Scientist: How can a helical minibinder cover loops rich in proline and tyrosine while accommodating the charges of both signs around them? That is the problem at this site on Spiroplasma 5-formyltetrahydrofolate cyclo-ligase.

The target is: MSLKAKLRQKFKVLVSEFSESQKNNENQVITDWVINYLKKNNLTKIGIYNSMPNEVSTIKIVDFCLNNAIEVFVPKMCPYYSLEFYQIFENSNWEQNNPYNIKEPKELTSKVDLNDLQIIIVPILGFDDKKNRLGRGKGYYDRTLVKLSNTIKIGLAFSCQKHQEVLPIEENDVPLDFIVTGKFTL

The starting binder is: QSELEKEIEALQEILKKLGEQFNKGEDELDEVMDKIDEVKEKLAEGNSDDKEELLEELAELKKEQKELEAKPSEIHIEYLKYKKQLQEAEAKQ

Folding the sequences together gives this model.
Amino acid sequence: MSLKAKLRQKFKVLVSEFSESQKNNENQVITDWVINYLKKNNLTKIGIYNSMPNEVSTIKIVDFCLNNAIEVFVPKMCPYYSLEFYQIFENSNWEQNNPYNIKEPKELTSKVDLNDLQIIIVPILGFDDKKNRLGRGKGYYDRTLVKLSNTIKIGLAFSCQKHQEVLPIEENDVPLDFIVTGKFTL
Amino acid sequence: QSELEKEIEALQEILKKLGEQFNKGEDELDEVMDKIDEVKEKLAEGNSDDKEELLEELAELKKEQKELEAKPSEIHIEYLKYKKQLQEAEAKQ
């Protein structure tokens, strides 16, 4: 078993053991940071993941965007490990349309040209002090991030997902601009 | 109506089987990707007497990875096709 595989298991366990109170506190701090960043930079087109229970919650960020004239686009997992982003609205319906059992918008209304996204918010399993990130391992975001030229790239993580040493580095990894947690931002 | 209910059940069974096949293919791919990462770790340790053997193994594993990526992707395409048919049949109820 590789170091990456061991670390993915470790961080999944650490997040599952993170208390609901700690998760709630960090989700609020992260949400406030992202909302303030959106306001300060006058951003109007955001790509953002639909959070699973073990991820930093994006629910309030999405709600803020939809109530403040910010267009929200969420990922759909496509064959050959690529992502496409589709616009959602306050009245969007969600269902499982993929073999991963991950909820996606029921009706796919608008696909965005990735380079029209001003900001993309990505989930991460682990990170280090150098802003290296550990993802789920199939390369969905790696393949997406390399296509972006001018998009601000922000990773969201709980503070417990920080690795004390440098993560294994891949030569084609795309750097993030920020990694935001409830305790600090890198 | 009874034919429609049978069509829906058949489509649900097909999707269940495709989901199981997808998960199996994903597990096979995970195993190869983990082996790739292990070989990269050995190469990163530096001057190994078996460096040329490790580079050859890495090349073969990357070829295998590429082949294995196609299998879950083809199942995913088929899943989307039958999911659309199921949604259309359910809309007729």

Colleague: All structures and binding effects here are computed predictions, not laboratory measurements.

Scientist: Take binder glutamate 69 to aspartate and tyrosine 79 to phenylalanine, both in helix 2.

Colleague: Predicted binding is essentially unchanged, so the start remains the running best. Phe79 still lies against target Asn97, Asn98 and Pro99, suggesting the hydroxyl is dispensable. The shorter Asp69 loses the salt bridge to target Arg143, while binder Lys83 gains one to target Glu95.

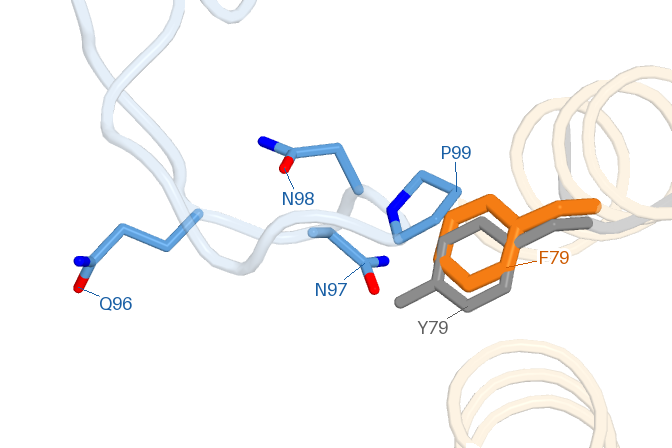
Tyrosine 79 to phenylalanine, with the old side chain gray, the new one orange, and target Gln96 through Pro99 blue. Here and below, any dashes link polar atoms that lie close in one sampled model; some don't hold up in repeat predictions, and the text doesn't count them.

Scientist: What about phenylalanine 22 to isoleucine, glutamate 26 to alanine and glutamate 69 to lysine?

Colleague: That mutant ranks far worse and cannot be placed reliably. In helix 1, Phe22 normally covers target Pro99 and Tyr100, and Glu26 pairs with target Lys138. Losing these, or bringing lysine near target Arg143, could each contribute.

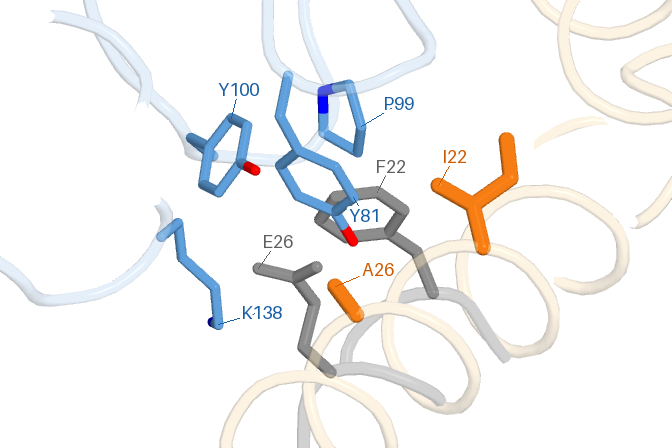
Glutamate 26 to alanine and phenylalanine 22 to isoleucine, overlaid on the earlier pose beside target Tyr81, Pro99, Tyr100 and Lys138.

Scientist: And tyrosine 79 to phenylalanine with leucine 80 to methionine?

Colleague: Predicted binding is stronger, and both substitutions enter the running best. Phe79 keeps the ring's contacts, while Met80 trades packing against target Pro79 for a light brush with target Lys76 and Asn97. These contacts don't explain the gain.

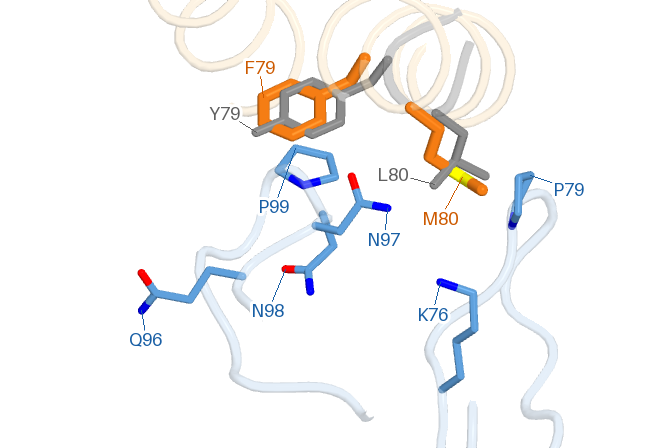
Tyrosine 79 to phenylalanine and leucine 80 to methionine, with target Lys76, Pro79 and Gln96 through Pro99.

Scientist: On that background, serine 73 to leucine and phenylalanine 79 to isoleucine?

Colleague: The predicted effect is strongly negative. Leucine cannot make the hydrogen bond from Ser73, in helix 2, to the backbone of target Tyr80. Ile79 loses the ring's hold on the loop, and binder His76 and Ile77 come off target Pro79. Either substitution could be responsible.

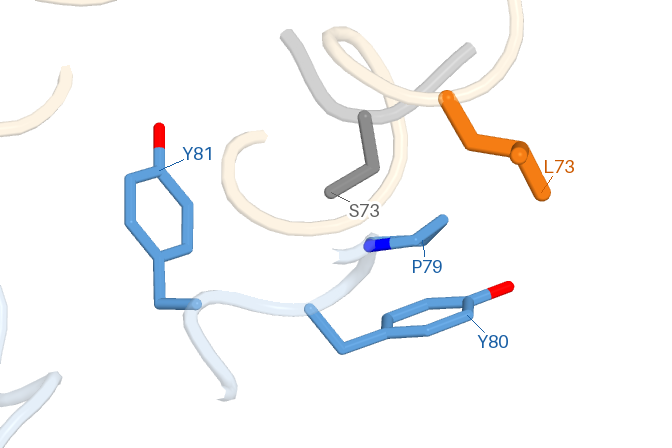
Serine 73 to leucine beside target Pro79, Tyr80 and Tyr81.

Scientist: How about phenylalanine 22 to methionine with glutamate 74 to valine?

Colleague: It ranks far worse. Met22 still meets target Pro99 and Tyr100, and Val74 gives up only a marginal contact. However, binder Glu26 and Ser73 lose their hydrogen bonds to target Tyr100 and Tyr80, respectively, so the cost may be indirect.

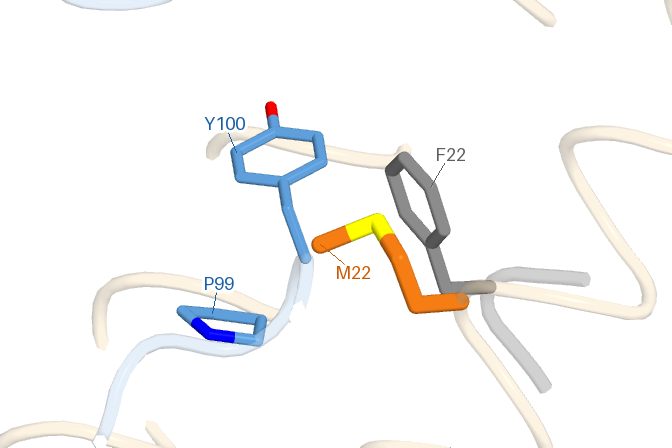
Phenylalanine 22 to methionine beside target Pro99 and Tyr100.

Scientist: Aspartate 34 to serine and histidine 76 to methionine?

Colleague: Predicted binding is weaker. In helix 1, Asp34 hydrogen-bonds to the side chain and backbone of target Ser2, which the shorter serine scarcely reaches. Met76 keeps target Cys78 and Pro79 but exchanges Pro99 for Tyr100. The lost hydrogen bonds are one plausible cause.

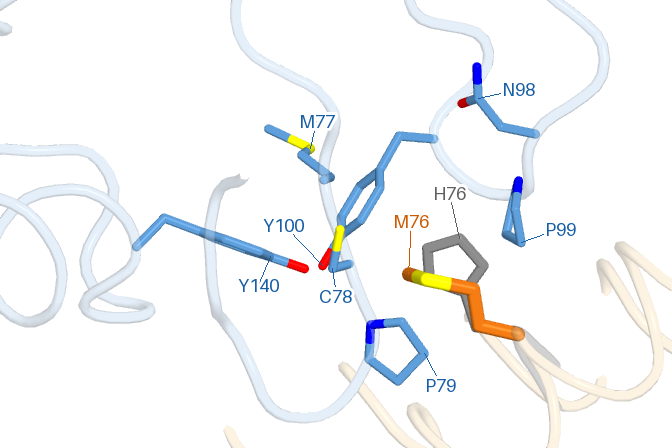
Histidine 76 to methionine among target Cys78, Pro79, Pro99 and Tyr100.

Scientist: What of glutamate 38 to phenylalanine, phenylalanine 79 to tyrosine and methionine 80 to tyrosine?

Colleague: This mutant ranks worse. Phe38, in helix 1, cannot keep glutamate's hydrogen bond to the backbone of target Met1, and binder Tyr79 loses contact with target Asn97. The binder's new Tyr80 hydrogen-bonds to target Glu104, apparently without compensating.

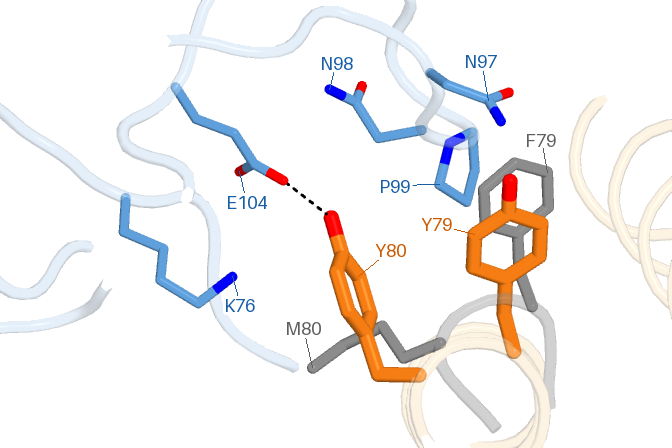
Phenylalanine 79 to tyrosine and methionine 80 to tyrosine, with target Lys76, Asn97 through Pro99, and Glu104.

Scientist: Asparagine 23 to glutamine, proline 72 to isoleucine and glutamine 87 to arginine?

Colleague: The predicted effect is positive, and all three join the running best. In helix 2, Arg87 turns a hydrogen bond with target Glu95 into a salt bridge and bonds to the backbone of target Lys106. Binder Lys83 also pairs with that glutamate. Position 23 makes no lasting contact and 72 only grazes target Tyr81, before and after, so charge pairing is the likeliest explanation, though it isn't isolated.

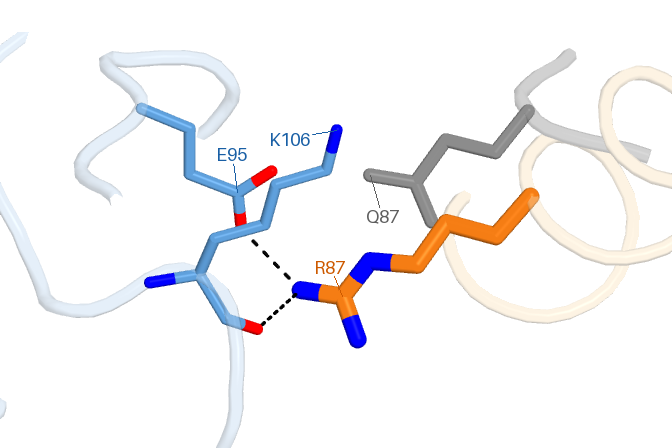
Glutamine 87 to arginine beside target Glu95 and Lys106.

Scientist: From there, glutamate 26 to valine, glutamate 38 to tyrosine and lysine 83 to serine?

Colleague: Predicted binding is far weaker, and no dependable arrangement emerges. The original side chains engage target Lys138, Met1 and Glu95, respectively, so several separate polar anchors probably go at once.

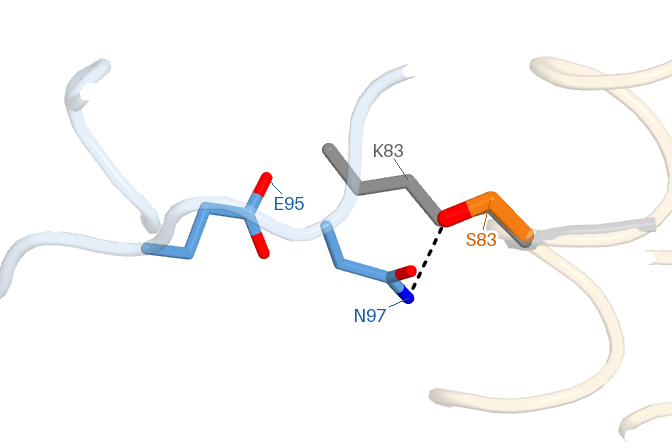
Lysine 83 to serine with target Glu95 and Asn97.

Scientist: Methionine 33 to tyrosine with serine 73 to lysine?

Colleague: The pair ranks far worse. Met33, in helix 1, rests against target Lys138, whereas tyrosine only skims target Gly137 and Arg143. Lys73 still meets target Tyr80 but loses the backbone hydrogen bond and the contact with target Pro79. Both replacements may be too bulky.

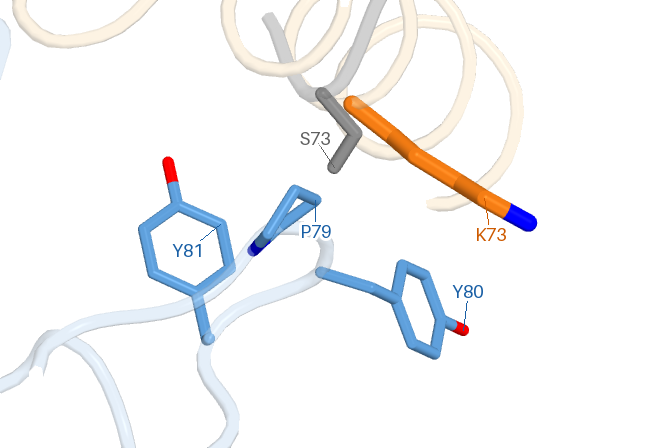
Serine 73 to lysine beside target Pro79, Tyr80 and Tyr81.

Scientist: And leucine 15 to valine with serine 73 to arginine?

Colleague: The predicted effect is negative. Arg73 forfeits the same contacts as lysine, and the salt bridge from binder Lys83 to target Glu95 disappears. Val15, in helix 1, loses only a faint touch on target Asn97, making position 73 the likelier cause.

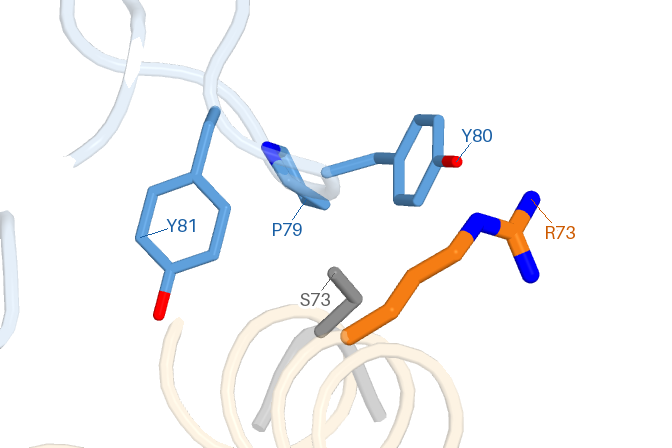
Serine 73 to arginine beside target Pro79, Tyr80 and Tyr81.

Scientist: What happens with isoleucine 72 to valine, serine 73 to leucine and arginine 87 to tryptophan?

Colleague: Predicted binding is much weaker. Val72 remains marginal, while Leu73 again packs without hydrogen bonding. Trp87 finds target Leu108 but abandons target Glu95 and Lys106. Nonpolar contact seems a poor replacement for these polar links.

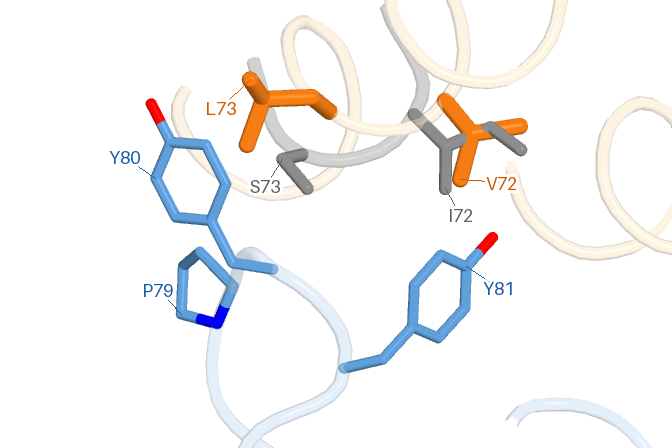
Serine 73 to leucine and isoleucine 72 to valine, with target Pro79, Tyr80 and Tyr81.

Scientist: Glutamate 26 to isoleucine, glutamate 69 to aspartate and phenylalanine 79 to methionine?

Colleague: Together they rank far worse. Ile26 touches target Lys138 but cannot pair with its charge. Asp69 hydrogen-bonds to target Tyr81 but loses target Arg143, and Met79 retains only target Pro99. Lost salt bridges and thinner coverage of the loop may both matter.

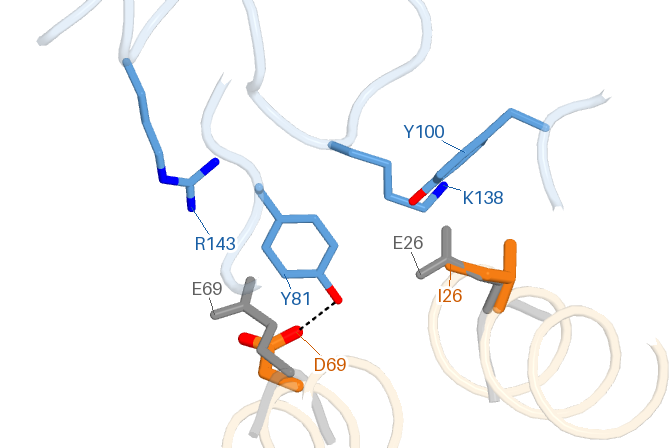
Glutamate 26 to isoleucine and glutamate 69 to aspartate, with target Tyr81, Tyr100, Lys138 and Arg143.

Scientist: Within helix 1, glutamate 26 to alanine, aspartate 37 to histidine and glutamate 41 to lysine?

Colleague: The predicted effect is large and negative. Ala26 cannot bond to target Tyr81 or Lys138, and Lys41 loses glutamate's contacts with target Ser2 and Leu3, including a backbone hydrogen bond. His37 removes a negative charge near target Glu170, but any relief appears outweighed.

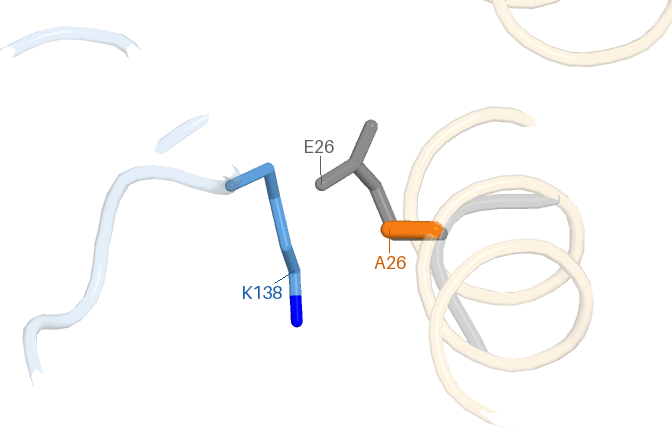
Glutamate 26 to alanine beside target Lys138, with the old binder overlaid on the new pose.

Scientist: How do aspartate 30 to asparagine, histidine 76 to phenylalanine and isoleucine 77 to tryptophan fare?

Colleague: They rank worse. Asn30, in helix 1, reduces a salt bridge with target Lys138 to a hydrogen bond. Phe76 adds contacts with target Met77 and Asn98, and Trp77 stays on target Pro79, but binder Lys83 loses its bonds to target Glu95 and Asn97. The larger rings may disturb their neighbors.

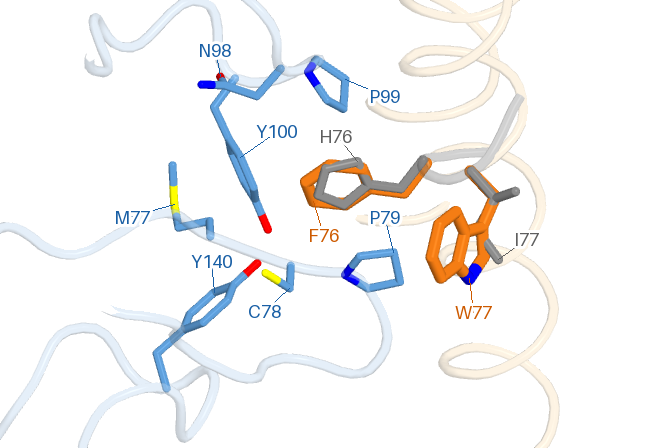
Histidine 76 to phenylalanine and isoleucine 77 to tryptophan, with target Met77 through Pro79 and Asn98 through Tyr100.

Scientist: Which design ranks best overall?

Colleague: The one carrying Gln23, Ile72, Phe79, Met80 and Arg87. It ranks better than the start, and its interface is confidently predicted.

Its sequence is: QSELEKEIEALQEILKKLGEQFQKGEDELDEVMDKIDEVKEKLAEGNSDDKEELLEELAELKKEQKELEAKISEIHIEFMKYKKQLREAEAKQ

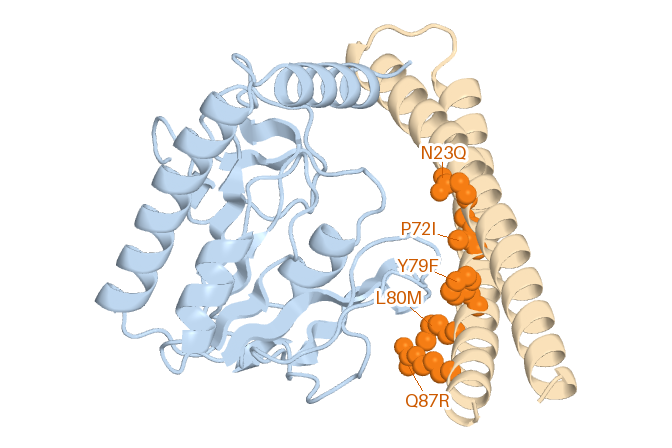
The final complex, with the target pale blue, the binder pale orange and side chains that differ from the start as orange spheres.

Scientist: So what does this target want from a binder?

Colleague: Because the substitutions come in groups, individual roles are inferences. Along helix 1, the predictions favor acids: Glu26 and Asp30 for target Lys138, and Asp34, Glu38 and Glu41 for hydrogen bonds to the target's amino-terminal residues. Phe22 supplies a ring against target Pro99 and Tyr100, while Leu29 and Met33 give nonpolar contact with target Lys138.

Along helix 2, they favor small, hydrogen-bonding Ser73 at the backbone of target Tyr80, His76 between target Pro79 and Pro99, an aromatic ring at 79 over target Asn97 through Pro99, and positive Lys83 and Arg87 near target Glu95.

They argue against enlarging Ser73, removing the acid at 26 or replacing the ring at 79 with a nonaromatic chain, since every mutant doing so ranks worse. They also discourage buying extra packing at the expense of established hydrogen bonds and salt bridges.